# Copper Chaperone PCu(A)C: A Minibinder Case Study

The target is the copper chaperone PCu(A)C from Alphaproteobacteria: MIRAALFSLALIASPAFAQDDHSDEHHEEHEHEDHDEHVAQANGVRAIHAWANATDASGALVYVDIENGSDALVTLIGAETEIAATAEIVGLENTGGELTFTAIPALPIPAGADMVFAPNGLAIALSDLSAPLAEGEHFDLELEFETFHLDLEVEIESPTATQHSHAGHNH

The starting minibinder is: LTFFRMPGNKELKKKLKKFMEEKFEEVKKKYKSLDLDLPFLYSEKKNSIWVFVFEPKNKEELFKKVKKEMKKYFDEFKKKIKQ

Predicted structure:
């Protein structure tokens, strides 16, 4: 399952394929293992368990739980990734009975609030993917807030997943 | 998360916020839900006003009713400004 996408990602990343950033050079022991909860954090804001479905299409939706653990409102205004030409915050809008994804240019997240990006709700829409997303692989995504950035890693799940598989993973 | 949006600038956003807050107080009284916090945040960007509707914990059924009524008031405001 994972094979084909690995090949594509390696080519795009040039000889320094992204997965390699890589491997185990750390010898710095344990410090790295606790990070495998798939949690990224900056400025009191946490991005938890980011994921996307595997796909051969040119677009994809990324889901993530965002917790604003700071004491101030933060505003999410965008995202960037090397594997797609654009990344936008989107949400479902009902217009005249039709549901469509609509780009949200500025999404405020109150202090102490959780914002769940999940199927049929909020998502980060990637357009013009440089390669297929292969199950079991991952890629980097930068969340852009008005006053800071938050770098995270997106796990690629099965084409039919409806939630992150972390539930059994990090124990 | 739900959102409502309409065209408008910063000044119209202030008017919309005031209108929606007044209507929200009326709706809270209607459903005898005086402890329901303000579920709405407002932003304005690219000539659009956005109203974000946040669901409170443990009050999902009540909030569905409240949200439906607030959407009606939002549409009423939007229609009024169209004139």

Structures and binding outcomes alike are computed here, not measured, and experiments might show something different.

## Trial 1: R5M

R5M is predicted to leave the hold of the binder on the target far looser than that of the parent, the running best design, which at this point is the starting design. The parent is kept. R5 lies on the binder's first strand, where it rests against the target's E93 and forms a salt bridge with it. With M5, the model no longer settles on a reliable placement of the binder, so no new contacts can be read. A likely reason is charge: methionine is long enough to reach across a surface but has no positive group to offer the acidic E93.

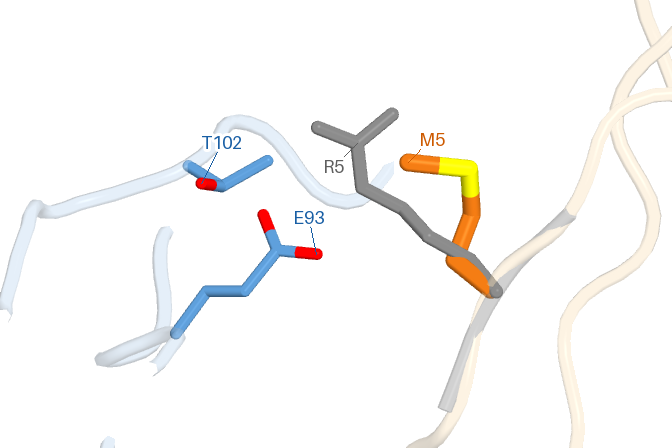
R5M laid onto the parent's pose, with the old side chain in gray, the new one in orange and the target's E93 and T102 in blue. In every panel, a dashed line is a polar contact in that particular model; the description keeps to bonds found in a majority of the models.

## Trial 2: F3Q

Predicted scoring of F3Q against the target places it far below the parent, which stays unchanged. F3 sits two residues before R5 on the same strand. Its ring covers a patch of the target made by G91, L92, E93 and I104, one of the broadest contacts any single binder side chain makes. Once glutamine replaces it, the predicted complex loses its definition and the fate of those contacts is unknown. The probable cause is polarity: glutamine's amide is a poor substitute for an aromatic ring against a surface that includes L92 and I104.

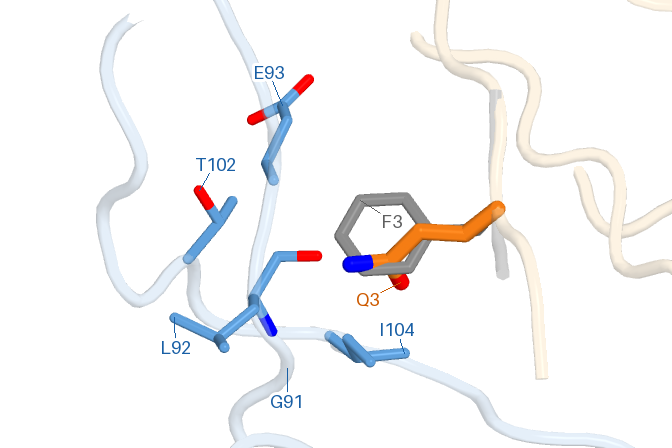
F3Q laid onto the parent's pose, with the target's G91, L92, E93, T102 and I104.

## Trial 3: F52Y

Following F52Y, the complex with the target is predicted to be far less stable, and the parent is retained. F52 is on the binder's third strand and packs against the target's I104, L107 and P108, a wholly nonpolar group. Tyrosine keeps the ring and adds only a hydroxyl, yet the model cannot place the edited binder with confidence. It may be that the added polar group is unwelcome among these nonpolar neighbors, though without a dependable pose this remains an inference.

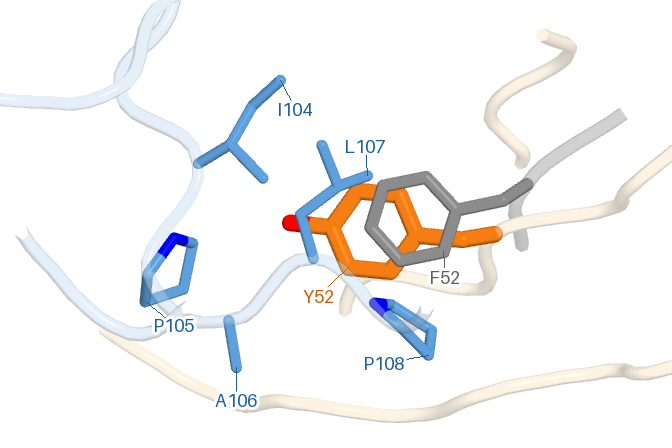
F52Y beside the target's I104, P105, A106, L107 and P108.

## Trial 4: L1M

L1M — predicted call: better. The edit is carried forward into a new parent. Residue 1 is in the loop that opens the binder chain. As leucine it packs on the target's M115 and L122; as methionine it keeps both and also reaches L107. All three target residues are nonpolar, so a longer, unbranched and still nonpolar side chain plausibly suits the site by covering a little more of it.

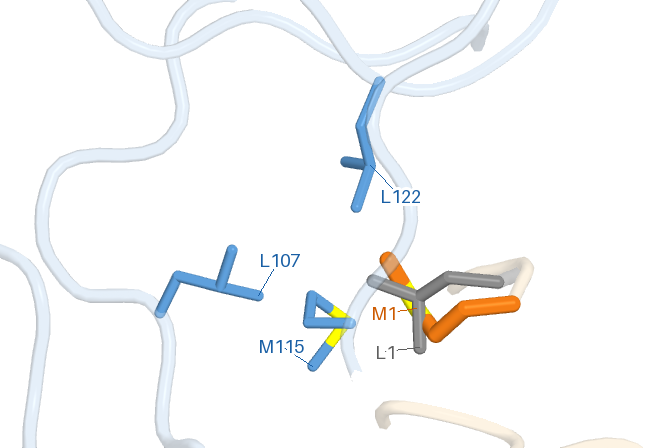
L1M beside the target's L107, M115 and L122.

## Trial 5: P56F

Binding with P56F is predicted to worsen, and the parent stays as it was. P56 lies in the loop that follows the third strand and has no lasting contact with the target. Phenylalanine could in principle add nonpolar surface here, but the model offers no trustworthy arrangement in which it does so. Since P56 had no contact to lose, the contacts do not explain the decline.

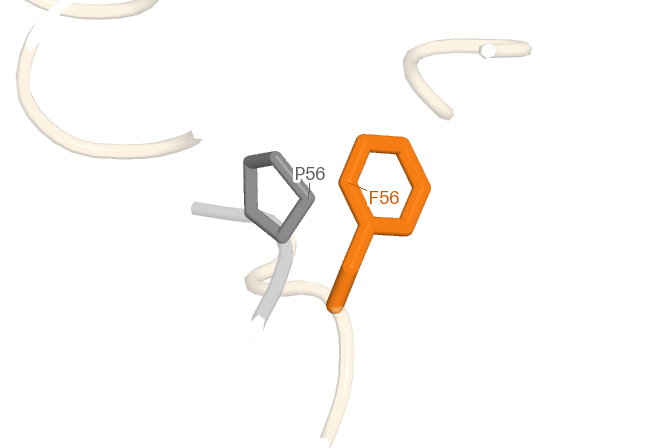
P56F in its loop, with no target residue close enough to be drawn.

## Trial 6: F3M

F3M is predicted to leave the hold of the binder on the target far looser than the parent's, so F3 is kept. The parent's phenylalanine still covers G91, L92, E93 and I104 of the target. Unlike glutamine, methionine is nonpolar, but here too the binding pose becomes uncertain. Being nonpolar is evidently not enough for the model at this position, and the flat aromatic ring itself may be what matters.

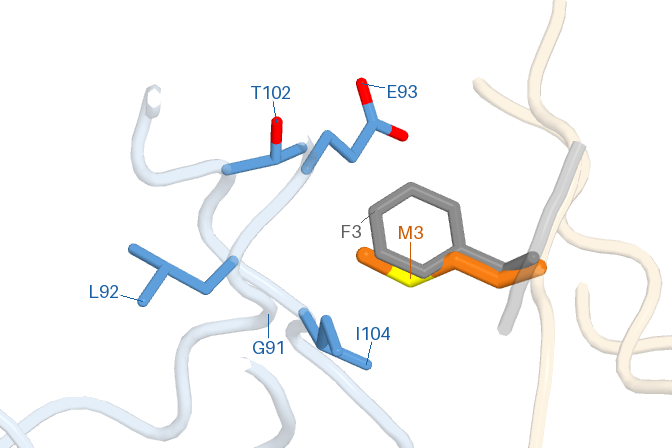
F3M beside the target's G91, L92, E93, T102 and I104.

## Trial 7: R5L + F52W

Predicted scoring of R5L + F52W against the target places it far below the parent, and neither edit is kept. In the parent, R5 holds its salt bridge with the target's E93, while F52 packs on I104, L107 and P108. The double edit removes the positive charge at position 5 and puts a larger aromatic side chain at position 52. No confident complex results. Loss of the charge pairing with E93 probably contributes, as leucine cannot replace it, but the two edits arrive together and their shares cannot be separated.

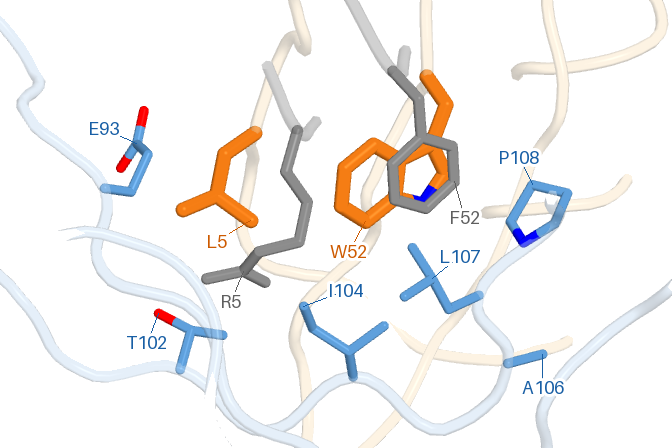
R5L + F52W beside the target's E93, T102, I104, A106, L107 and P108.

## Trial 8: F52K

Following F52K, the complex with the target is predicted to be far less stable, and the parent stands. The phenylalanine on the third strand packs against the target's I104, L107 and P108. Lysine replaces its ring with a flexible chain that ends in a positive charge, and the predicted placement of the binder breaks down. The likely problem is that none of these three nonpolar side chains can pair with that charge.

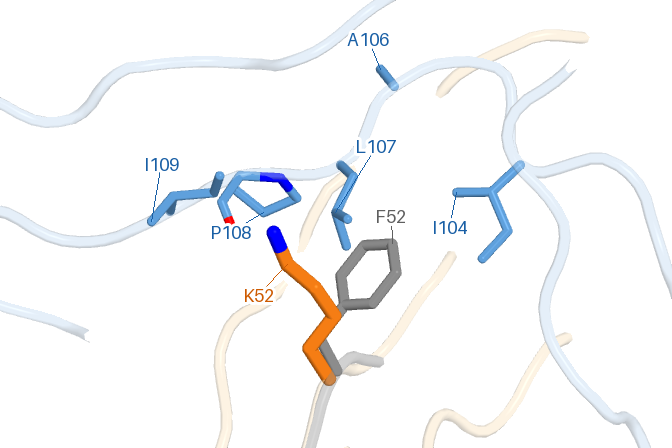
F52K laid onto the parent's pose, with the target's I104, A106, L107, P108 and I109.

## Trial 9: S43G

S43G — predicted call: much worse. The parent remains in place. S43 is on the binder's second strand and has no steady contact with the target, so a large effect is not obvious from the interface. The model nonetheless loses confidence in the whole arrangement. The contacts give no explanation. One possibility is that glycine, the most flexible residue, weakens the strand that carries neighboring contact residues such as L41.

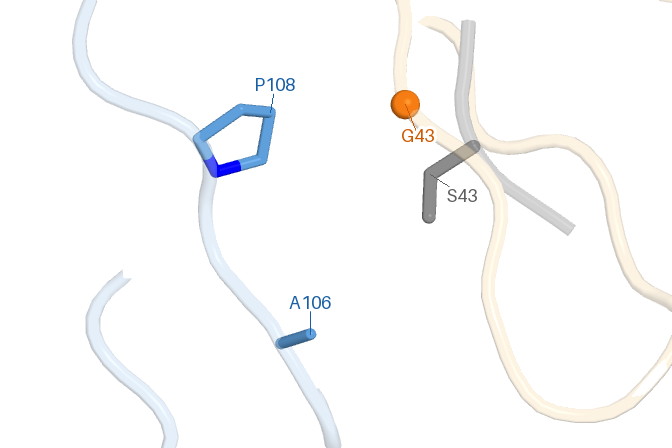
S43G beside the target's A106 and P108.

## Trial 10: F3K

Binding with F3K is predicted to worsen severely, and the parent keeps its phenylalanine. That ring packs on the target's G91, L92, E93 and I104. Lysine might seem a reasonable candidate because E93 is acidic and close by, yet no reliable pose emerges. A possible charge attraction to E93 apparently does not make up for losing the nonpolar ring over L92 and I104.

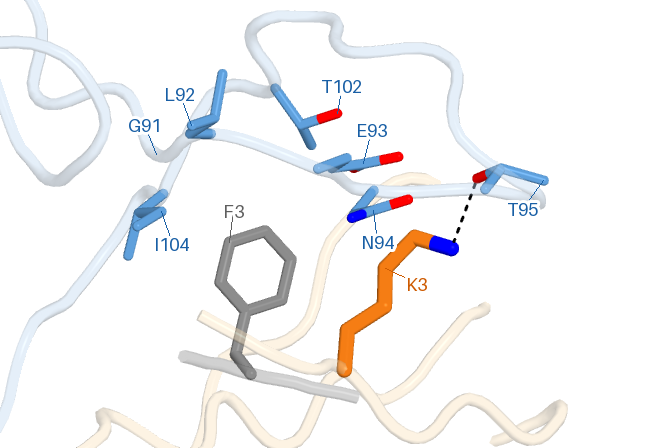
F3K beside the target's G91, L92, E93, N94, T95, T102 and I104.

## Trial 11: K18P

K18P is predicted to leave the hold of the binder on the target tighter than before, and the design becomes the new parent. Residue 18 is in the binder's first helix and touches the target neither as lysine nor as proline. The change in contacts appears elsewhere: the binder's K71 now packs on the target's N94, and its side chain hydrogen-bonds to the backbone there. How an edit at position 18 leads to this is not shown. Proline usually disturbs the interior of a helix, so the gain should not be read as a general rule.

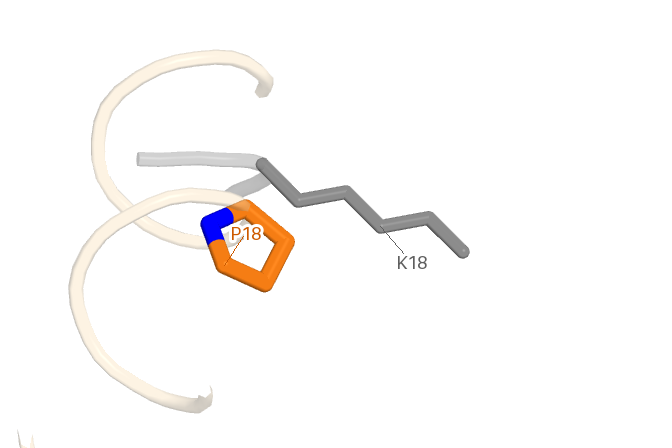
K18P in the first helix, with no target residue close enough to be drawn.

## Trial 12: F3L

Predicted scoring of F3L against the target places it far below the parent, which is unchanged. F3 again starts from its contacts with the target's G91, L92, E93 and I104. Leucine is nonpolar like phenylalanine but smaller and without a ring, and the model finds no dependable complex. This fits the idea that the patch calls for an aromatic side chain and not merely a greasy one.

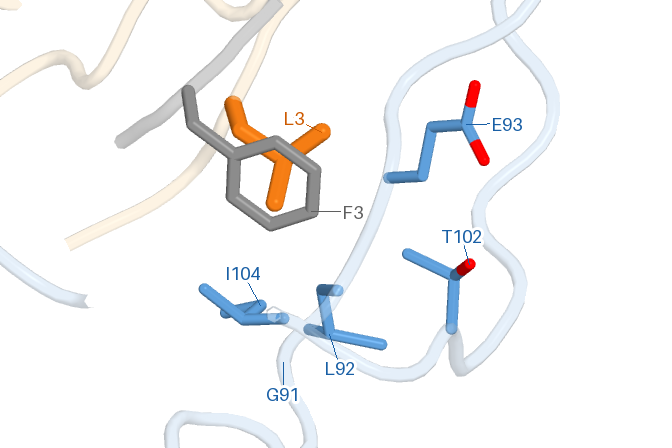
F3L beside the target's G91, L92, E93, T102 and I104.

## Trial 13: P39V + F54Y

Following P39V + F54Y, the complex with the target is predicted to be more stable, and both edits pass into the new parent. P39, on the second strand, has no steady contact; V39 packs on the target's L73 and P108. On the third strand, F54 packs on P108, P110 and M115. Y54 still packs on P110 and M115, and its side chain now hydrogen-bonds to the backbone of P108.

Nearby, L41 gains contact with A106 and S43 with P105, while K45 loses P105 and K71 loses its contacts with N94. The new nonpolar contact and the new hydrogen bond could each help, but the edits were made together, so neither can claim the gain.

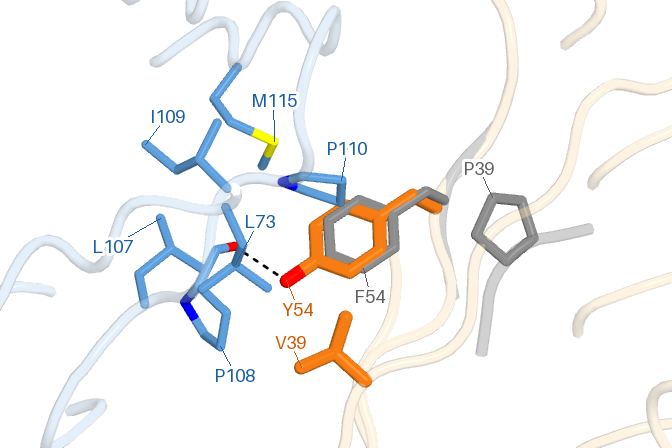
P39V + F54Y beside the target's L73, L107, P108, I109, P110 and M115.

## Trial 14: Y54V

Y54V — predicted call: far worse. The parent keeps its tyrosine. This time there is a readable pose to compare. V54 retains contact with the target's M115 but gives up P110 and the hydrogen bond to the backbone of P108. Other binder residues shift too: R5 loses T102, V39 trades L73 for P110, S43 loses P105, L41 gains P105, and K57 forms a salt bridge with E67. These gains do not rescue the design. The most direct reading is that valine is too small, and lacks the polar group, to do the work of tyrosine.

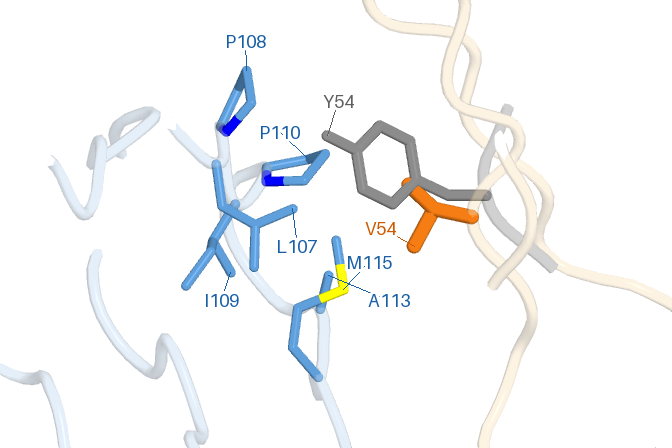
Y54V beside the target's L107, P108, I109, P110, A113 and M115.

## Trial 15: K46R

Binding with K46R is predicted to hold at about the same level, so the parent is left as it is. K46 lies in the loop between the second and third strands and packs on the target's P105. R46 keeps that contact, adds packing on A103 and hydrogen-bonds through its side chain to the backbone of A103. The extra contacts bring no clear predicted benefit. Both side chains are long and positively charged, which may be why they are interchangeable here.

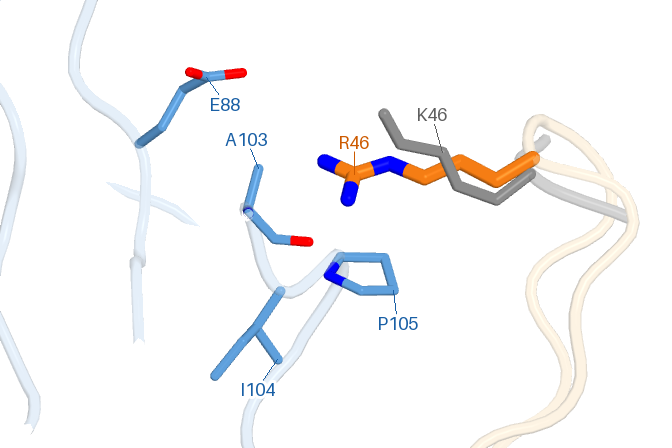
K46R beside the target's E88, A103, I104 and P105.

## Trial 16: P56F

P56F, now made on a parent that carries K18P, P39V and F54Y as well as L1M, is predicted to leave the hold of the binder on the target tighter, and it is carried forward. P56 again begins without a steady contact, but F56 now packs on the target's P110 and A113. The binder's K57 loses a salt bridge with D114 in exchange. Nonpolar packing on P110 and A113 plausibly outweighs that loss. The same edit fared worse on the earlier parent, so its value seems to depend on its surroundings, though which of the intervening edits matters is not isolated.

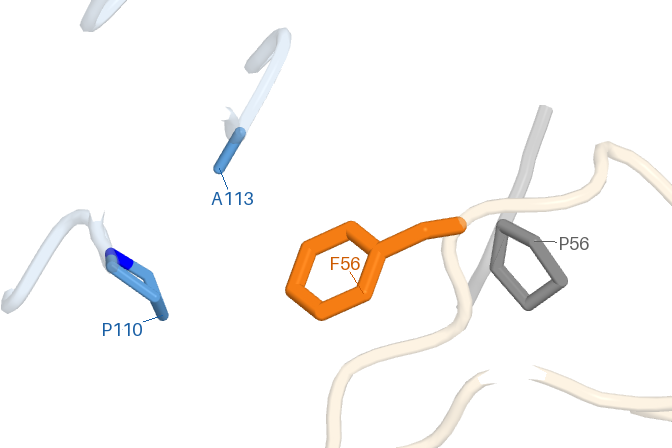
P56F beside the target's P110 and A113.

## The Final Design

The best design overall carries L1M, K18P, P39V, F54Y and P56F, and is predicted to bind far better than the starting design: MTFFRMPGNKELKKKLKPFMEEKFEEVKKKYKSLDLDLVFLYSEKKNSIWVFVYEFKNKEELFKKVKKEMKKYFDEFKKKIKQ

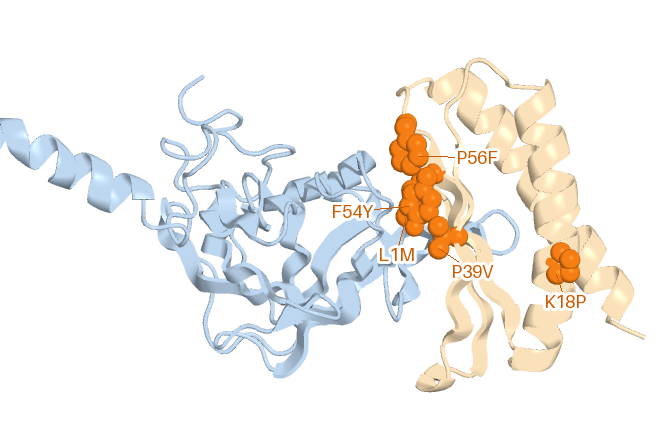
The whole final complex, with the target in pale blue, the binder in pale orange and the side chains that differ from the start as orange spheres.

## What This Target Wants from a Binder

The predictions favor a nonpolar interface with one well-placed charge. Position 3 should stay phenylalanine, facing the target's G91, L92, E93 and I104; glutamine, lysine, methionine and leucine all fare far worse. Position 52 also favors phenylalanine, against I104, L107 and P108. Tyrosine and lysine each fail there, while tryptophan was tried only alongside R5L and is less clearly excluded. Position 5 favors arginine to pair with E93, since methionine alone is costly.

Around P108, P110 and M115, tyrosine at position 54 is favored over valine. Its advantage over phenylalanine is less certain, because it arrived with P39V, whose valine packs on L73 and P108. At position 1, a long nonpolar methionine suits M115 and L122. Phenylalanine at position 56 can cover P110 and A113, but only in a suitable context. Position 46 accepts lysine or arginine equally.

The main things to avoid are polar or charged replacements for the rings at positions 3 and 52, loss of the charge at position 5, and a small side chain at position 54. Residues without direct contacts also deserve care: S43G is predicted to be very damaging and K18P helpful, and the interface fully explains neither.